Designing an antibody Fv against nuclear transport factor 2

The target was nuclear transport factor 2 from a ray-finned fish (Actinopterygii): MAEKPIWEQIGSGFVQHYYHQFDTDRVKLADLYTDASCLTWEGEGFQGKNAIMTKLNSLPFQTIQHSITAQDHHPTPDNCVMSMVMGQLKADQDQVMGFQQVFLLKNLDNKWVCTNDMFRLALHNFGA

The starting Fv, numbered sequentially along each chain (H: for heavy, L: for light, with target residues unprefixed), was: VH: QVQLQESGPGLVAPSQSLSITCTVSGFLLSKYNVNWVRQPPGKGLEWLGMIWNQGNTNYNSALKSRLSISKDNSKSQVFLKMNSLHTDDTARYYCARETLLAIKYWGQGTTVTVSS VL: DIVLTQSPASLSASVGETVTITCRASGNLNLRLAWYQQKQGKSPQLLVYYATRLKDGVPSRFSGSGSGTQYSLKINSLQPDDFGSYYCQHNSGLYTFGGGTKLEIK

Modelled complex:
């Protein structure tokens, strides 16, 4: 039995599954979204499972690997879980990029699904 | 090794159609998007359109009525067709592949001259 | 419908000088801006992506900066190999190129 709060267990389990699925078979991510889900990808919005999956399947790479640097999980007043992820990704043989992603997780029919998803590549420029 | 190579007609008469083939190697067209870009002599780069890994297309709105992009994944070929040519369509035509971050891989381009 | 305006359209400079090329956008690019170098008779080559990140192998004397609607490419200590044309580019489902900047040796 883990000593972590339940929202940390739910969030970390979802995050582990999400990126494993993303990196091995993106098409199956459809099961983690609903017709009411929203994605913002680099500032561009996608509404509903079909639009979200069309965007994710259009991303131009053959291989990708996500590496999680840190994650934080928080319960919401309405029994959802908010998860924030910071990490790095490598698509094909391209340069490694940092990323940030936020998920809002809701239990629907005893399954945790993502209702809100925000993704950005992480860039910092101290010299600008 | 990622490579793209354009093959086109060289010289085409006005009012006719242009067909250019982009042959790719080192990647699968079912996984990547391919863009078409042209450059008239002495002028800048103009994006023409793209075909997505799943086969859907986007076009430059100013040229959309004259453009058609298609592909054959099994032959590793992307096709550009442009109808109703003008002398202003004289340009070097490139196909290019994007990565997650930017267009990175370019063909050498093929020059098309529209003249009588 | 994003429009990219590059300035200057042309620029003369000597080897060893530092130059700055700017790209102004008609709307927020959210750092999704790339810079390309094109030498005479050659295909464009990616220099900078995501506004500030150098492509591997590009010399550190190149640097990109900016956010929102204002972006710049700076070239320190110009080398003979740096002369040519430079283009900024944005992707929002439709690709847009700036009009270009021709960098000539003085």
């Amino acid at each position: 039995m883990a000593e972590k709060p339940i929202w940390e267990q739910i969030g970390s389990g979802f995050v582990q599954h999400y990126y494993h699925q993303f990196d091995t078979d993106r098409v199956k991510l459809a099961d983690l979204y609903t017709d009411a889900s929203c994605l913002t990808w680099e500032g561009e919005g996608f509404q509903g499972k079909n639009a979200i999956m069309t965007k994710l399947n259009s991303l131009p790479f053959q291989t990708i690997q996500h590496s999680i640097t840190a994650q934080d999980h928080h319960p919401t007043p309405d029994n959802c879980v908010m998860s924030m992820v910071m990490g790095q990704l490598k698509a094909d043989q391209d340069q490694v990029m940092g990323f940030q992603q936020v998920f809002l997780l809701k239990n629907l029919d005893n399954k945790w699904v993502c209702t809100n998803d925000m993704f950005r590549l992480a860039l910092h420029n101290f010299g600008a | 090794q990622v490579q793209l190579q354009e093959s086109g007609p060289g010289l085409v008469a006005p009012s006719q159609s242009l067909s250019i083939t982009c042959t790719v190697s080192g990647f699968l067209l079912s996984k990547y998007n391919v863009n078409w870009v042209r450059q008239p002599p002495g002028k800048g780069l103009e994006w023409l359109g793209m075909i997505w890994n799943q086969g859907n297309t986007n076009y430059n709105s100013a040229l959309k009525s004259r453009l058609s992009i298609s592909k054959d994944n099994s032959k590793s070929q992307v096709f550009l067709k442009m109808n109703s040519l003008h002398t202003d369509d004289t340009a070097r035509y490139y196909c290019a592949r994007e990565t997650l971050l930017a267009i990175k891989y370019w063909g050498q381009g093929t020059t098309v001259t529209v003249s009588s | 419908d994003i429009v990219l305006t590059q300035s200057p359209a042309s620029l003369s400079a000597s080897v060893g000088e530092t130059v700055t090329i700017t790209c102004r956008a008609s709307g927020n690019l959210n750092l999704r801006l790339a810079w390309y170098q094109q030498k005479q008779g050659k295909s464009p080559q990616l220099l900078v992506y995501y506004a500030t990140r150098l492509k591997d192998g590009v010399p550190s004397r190149f640097s990109g900066s900016g956010s929102g609607t204002q972006y710049s490419l700076k070239i320190n200590s110009l080398q003979p190999d740096d002369f040519g044309s430079y283009y900024c580019q944005h992707n929002s489902g439709l690709y847009t190129f700036g009009g270009g900047t021709k960098l000539e040796i003085k």

All structures and binding effects described here were predicted by computation, and none was measured.

The first variant combined H:N33S and L:D56S. H:N33 had hydrogen-bonded to the backbone of S58, while L:D56 had bonded to Q95 through both backbone and side chain. In predicted binding, this variant was severely impaired. It could not be placed reliably on the target, so the serines' contacts were unknown. Shortening two polar side chains may have loosened both attachments at once. The starting design remained the incumbent, the best design so far.

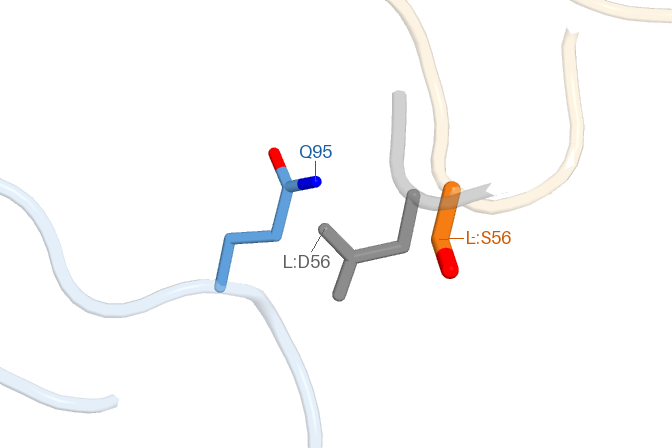
L:D56S beside Q95, with the old side chain gray, the new one orange and the target blue. Only one of the repeated predictions is pictured each time, with dashes for its possible hydrogen bonds; the description keeps to bonds found in a majority of the models.

Next came L:N30D and L:R32K in CDR-L1, where the old residues had only grazed R120 and E42, respectively. What this pair did to the binder was raise its predicted affinity. L:D30 formed a salt bridge with R120, and L:K32 lay against E42 and hydrogen-bonded to its backbone. Two marginal contacts had become close ones between opposite charges, which probably explained the gain. Both mutations were kept.

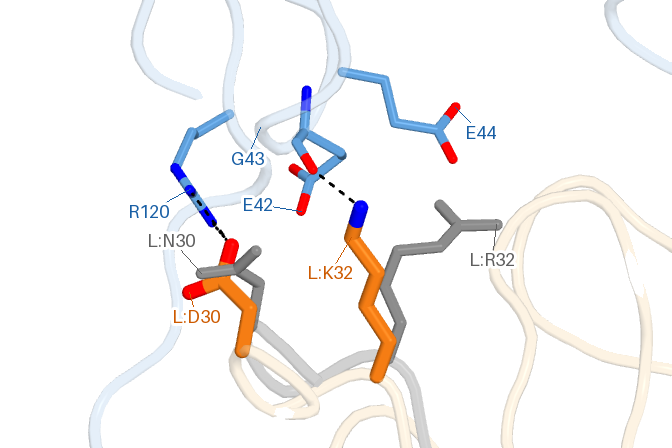
L:R32K and L:N30D with target residues E42, G43, E44 and R120.

H:L101F was paired with L:T52I. The leucine, in CDR-H3, had rested on M97, and the threonine, in CDR-L2, on N125. The modelled interaction gained strength over the incumbent. H:F101 reached L121 as well as M97, L:I52 spread across L123, H124 and N125, and L:R53 gained a hydrogen bond to the V96 backbone. Larger nonpolar side chains seemed to cover this largely hydrophobic patch more fully, and both were carried forward.

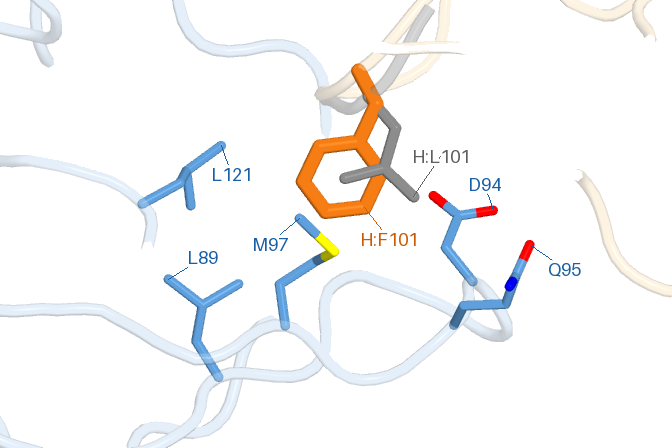
H:L101F among target residues L89, M97 and L121.

The following variant carried H:E98D and L:K32N. H:E98 had brushed P60, and L:K32 had held E42. The model suggested that these mutations greatly hindered recognition of the target. H:D98 still brushed P60, and L:N32 kept the backbone hydrogen bond but no longer lay against E42, which L:Y50 now contacted. Removing a positive charge beside a glutamate was a plausible cost, though such modest contact changes did not fully explain so large a drop. The incumbent stayed.

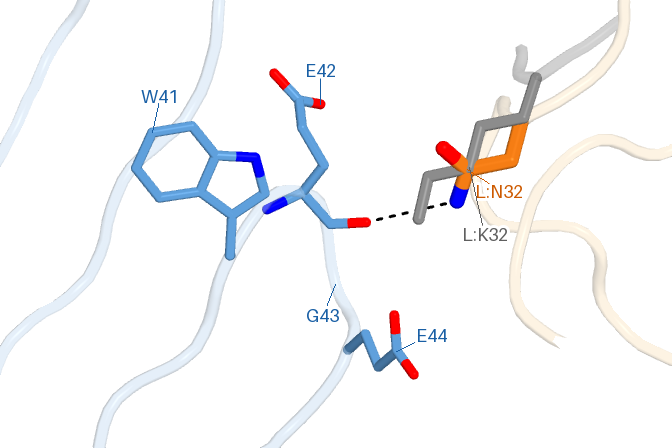
L:K32N beside target residues W41 to E44.

H:L28I, H:L100R, L:D30E and L:I52V were introduced together. H:L28 had skimmed Q62, H:L100 had nestled against L59 and A91, L:D30 had paired with R120, and L:I52 had covered L123 to N125. Binding was predicted to be greatly impaired. H:R100 shifted to P60, L:V52 retained only N125, and some contacts with D94, Q95 and M97 disappeared. L:E30 kept the salt bridge, and H:I28, L:L31 and L:R53 gained contacts, but these did not compensate. A charged arginine at a nonpolar site was the likeliest, though unproven, cause. None of the mutations was kept.

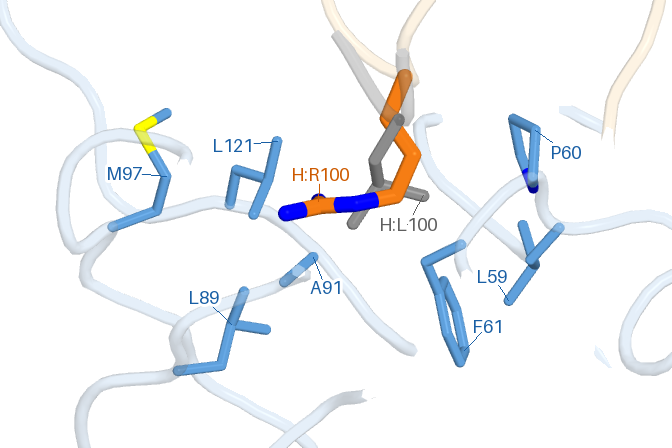
H:L100R with target residues L59, P60, F61 and A91.

H:N33H came with L:R53I. By this point H:N33 only grazed S58 and P60, while L:R53 leaned on M97 and bonded to the V96 backbone. Their effect on the binder was to raise its computed affinity. H:H33 sat against S58 and P60 and hydrogen-bonded to the S58 backbone, as H:N53 now did too. L:I53 gave up the V96 bond but touched both M97 and L123, while H:F101 reached D94 and L:L31 reached L123. Histidine probably filled space that asparagine or serine could not, and isoleucine appeared to suit its nonpolar neighbours. This variant became the incumbent.

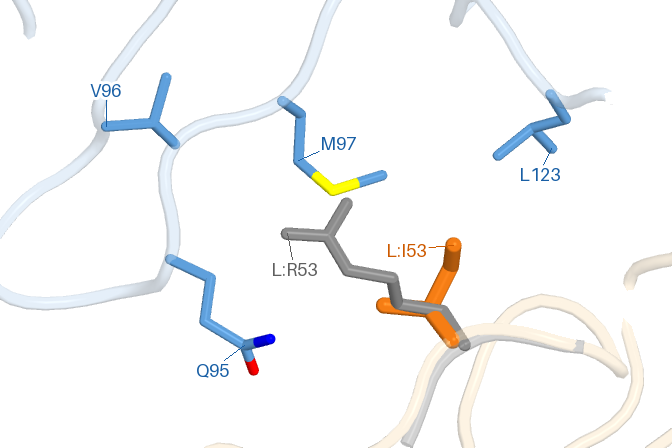
L:R53I with target residues Q95, V96, M97 and L123.

Another variant joined H:Q54N to L:G93N. The glutamine had rested on N57, and the glycine had made no lasting contact. The predicted interaction kept about the strength of the incumbent. H:N54 let go of the target, and L:N93 just reached E44. The glutamine's contact therefore seemed to be worth little, unless the two changes offset each other. The incumbent was retained.

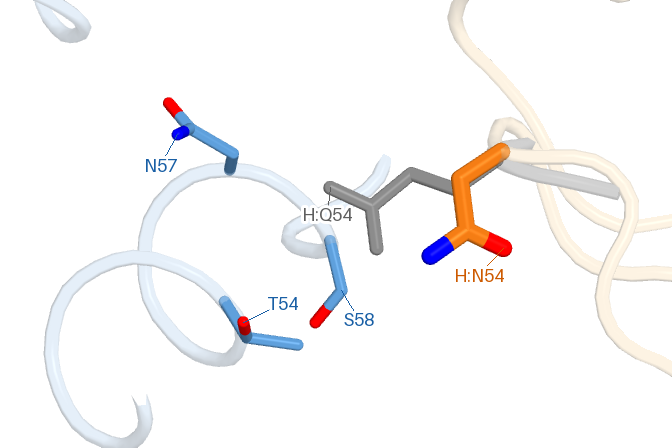
H:Q54N near target residues T54, N57 and S58.

H:L28F, H:K104P, L:Y50F and L:D56F followed. H:L28 had skimmed Q62, H:K104 had formed a salt bridge with D94, L:Y50 had lain on L121 and L123, and L:D56 had engaged Q95. Modelling suggested that the set strongly hindered recognition. The phenylalanines preserved or extended the old contacts, but H:P104 lost the target and H:L100 slipped off A91. Proline removed a charge pair and may also have distorted CDR-H3, making it the leading suspect. The set was discarded.

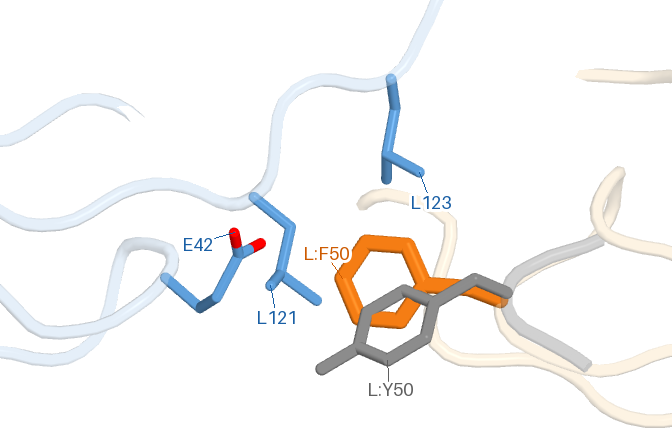
L:Y50F with target residues E42, L121 and L123.

H:N53S was tried with L:Y50M. H:N53 had hydrogen-bonded to the backbones of N57 and S58, and L:Y50 had covered L121 and L123. In terms of expected binding, the variant was impaired. H:S53 made only glancing contact, presumably being too short to replace the amide. L:M50 still touched both leucines, but H:L100 lost A91 and H:F101 lost D94, while H:T99 exchanged its packing against D94 for a hydrogen bond. Neither mutation was adopted.

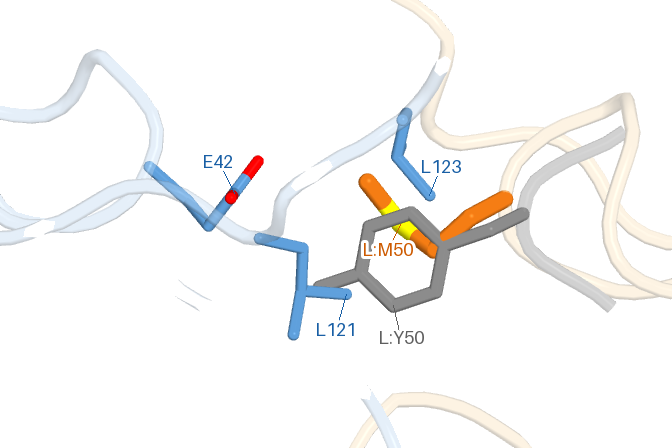
L:Y50M with target residues E42, L121 and L123.

L:Y50S and L:I52K both altered CDR-L2. In the incumbent, the tyrosine touched L121 and L123, and the isoleucine touched N125. Together, the mutations lowered the binder's predicted affinity. L:S50 retained only L123, and L:K52 moved to H124, bonding to its backbone. H:L100 and H:F101 again lost A91 and D94. A new hydrogen bond apparently could not repay the lost nonpolar coverage, and the incumbent stood.

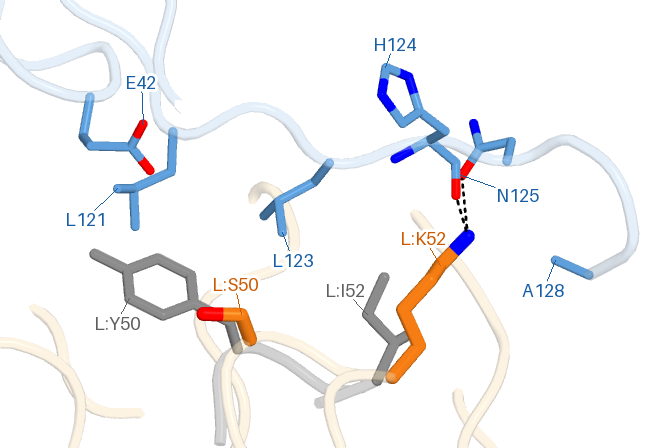
L:I52K and L:Y50S with target residues L121, L123, H124 and N125.

H:Y32L was combined with H:L100I. H:Y32 had lain along P60, F61 and Q62, hydrogen-bonding to D92 and the Q62 backbone, while H:L100 had met L59 and A91. The computed interaction lost strength against the incumbent. H:L32 kept the packing but neither bond. H:I100 moved to P60 and F61, forming a backbone hydrogen bond with P60, and H:N53 lost S58. Despite other new contacts around P60 and Q62, the tyrosine's hydrogen bonds, the shape of H:L100, or both seemed to matter more. The variant was dropped.

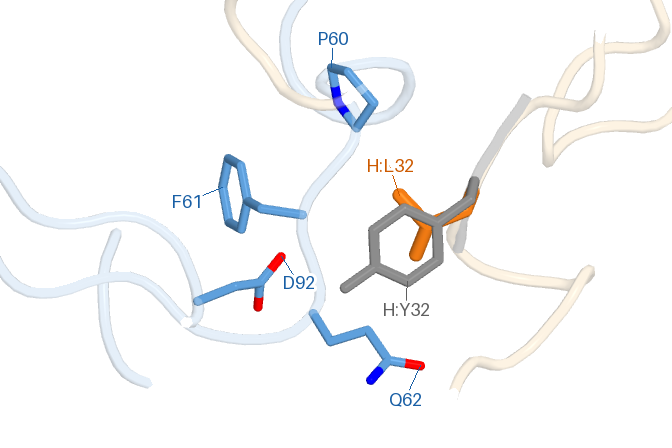
H:Y32L with target residues P60, F61, Q62 and D92.

H:Q54N and L:G93N then returned alongside H:S30T and L:Y95K. Of the old residues, only H:Q54 had a persistent partner, N57. The model suggested that this combination enhanced recognition. H:N54 grazed T54, L:N93 grazed E44, and neither H:T30 nor L:K95 engaged the target. Because the two asparagines alone had made little difference, the gain presumably required H:S30T, L:Y95K or both, but the contacts did not explain it. All four mutations entered the incumbent.

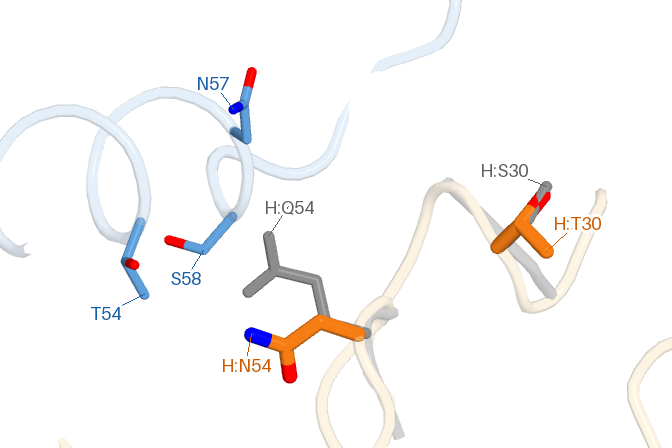
H:Q54N and H:S30T with target residues T54, N57 and S58.

H:K31R, H:N53L, L:Y49K and L:I52R came next. H:K31 had skimmed L59 to Q62, and H:N53 had bonded to N57 and S58. The framework residue L:Y49 had bonded to Q95 and leaned on M97, while L:I52 had touched L123 and N125. Modelled binding was impaired. H:R31 gained a backbone bond to F61 but approached the target's like-charged R26. H:L53 and L:K49 lost their predecessors' hydrogen bonds, and both L:K49 and L:I53 came away from M97. L:R52 bonded to H124 and N125 but left L123. Repulsion and lost contacts probably outweighed the additions, and the incumbent was unchanged.

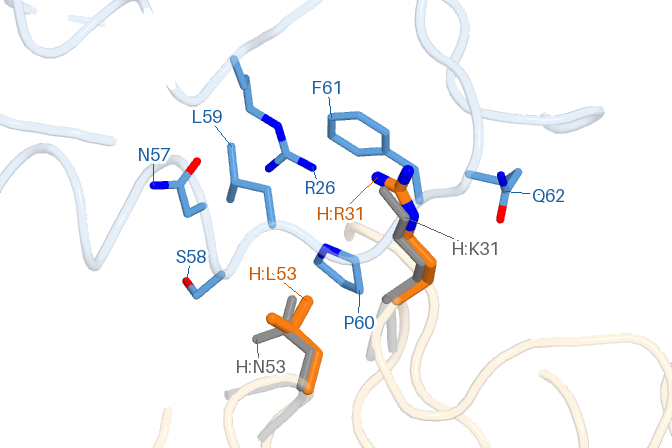
H:K31R and H:N53L with target residues R26, N57, S58 and F61.

H:K31R was also tried with H:Y32S, L:Y50H and L:L54N. H:K31 had loosely bordered L59 to Q62, and H:Y32 had covered P60 and F61 while bonding to Q62 and D92. L:Y50 had rested on L121 and L123, and the L:L54 backbone had bonded to Q95. These mutations lowered the binder's expected affinity. H:S32 bonded to Q62 but lost P60, F61 and D92, and H:L100 again left A91. L:N54 kept its backbone bond, L:H50 added a bond to E42, H:R31 bonded to F61 and Q62, and H:R97 formed a salt bridge with D92. The added polar contacts apparently could not replace the lost packing, so the variant was set aside.

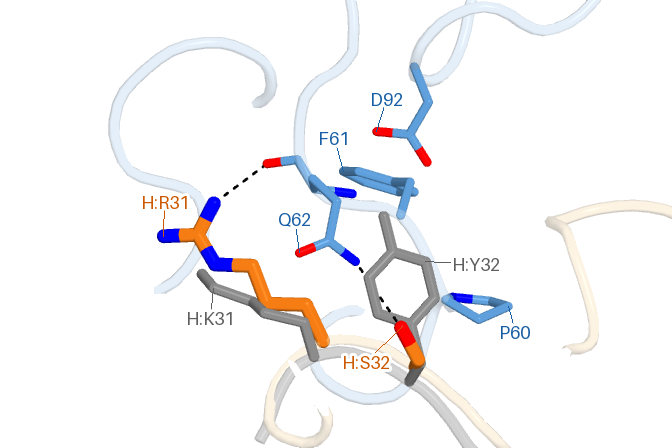
H:K31R and H:Y32S with target residues P60, F61, Q62 and D92.

The best design overall carried H:S30T, H:N33H, H:Q54N, H:L101F, L:N30D, L:R32K, L:T52I, L:R53I, L:G93N and L:Y95K. It was predicted to bind far better than the start, with a confidently modelled interface. Its sequence was: VH: QVQLQESGPGLVAPSQSLSITCTVSGFLLTKYHVNWVRQPPGKGLEWLGMIWNNGNTNYNSALKSRLSISKDNSKSQVFLKMNSLHTDDTARYYCARETLFAIKYWGQGTTVTVSS VL: DIVLTQSPASLSASVGETVTITCRASGNLDLKLAWYQQKQGKSPQLLVYYAIILKDGVPSRFSGSGSGTQYSLKINSLQPDDFGSYYCQHNSNLKTFGGGTKLEIK

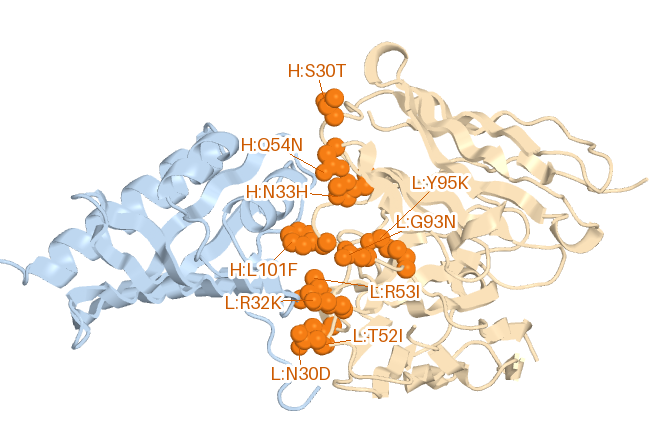
The whole final complex, with the target pale blue, the binder pale orange and side chains that differ from the start as orange spheres.

The predictions favored hydrophobic and aromatic side chains over the target's nonpolar surface: H:L100 at L59 and A91, and H:F101, L:Y49, L:Y50, L:I52 and L:I53 across M97, L121 and L123. Along N57 to Q62, they favored side chains able both to pack and to hydrogen-bond to the target's backbone, namely H:Y32, H:H33 and H:N53. Complementary charges completed the interface, with L:D30 facing R120, L:K32 facing E42 and H:K104 facing D94.

Because mutations always came in groups, advice on any single position remained an inference. The predictions argued against shrinking these contact residues, putting charges at H:100 or L:52, placing proline at H:104, or bringing a positive charge toward R26. They also argued against replacing L:Y50, since every variant that did so loosened H:L100 from A91. Extra hydrogen bonds were generally a poor trade when they came at the expense of close nonpolar packing.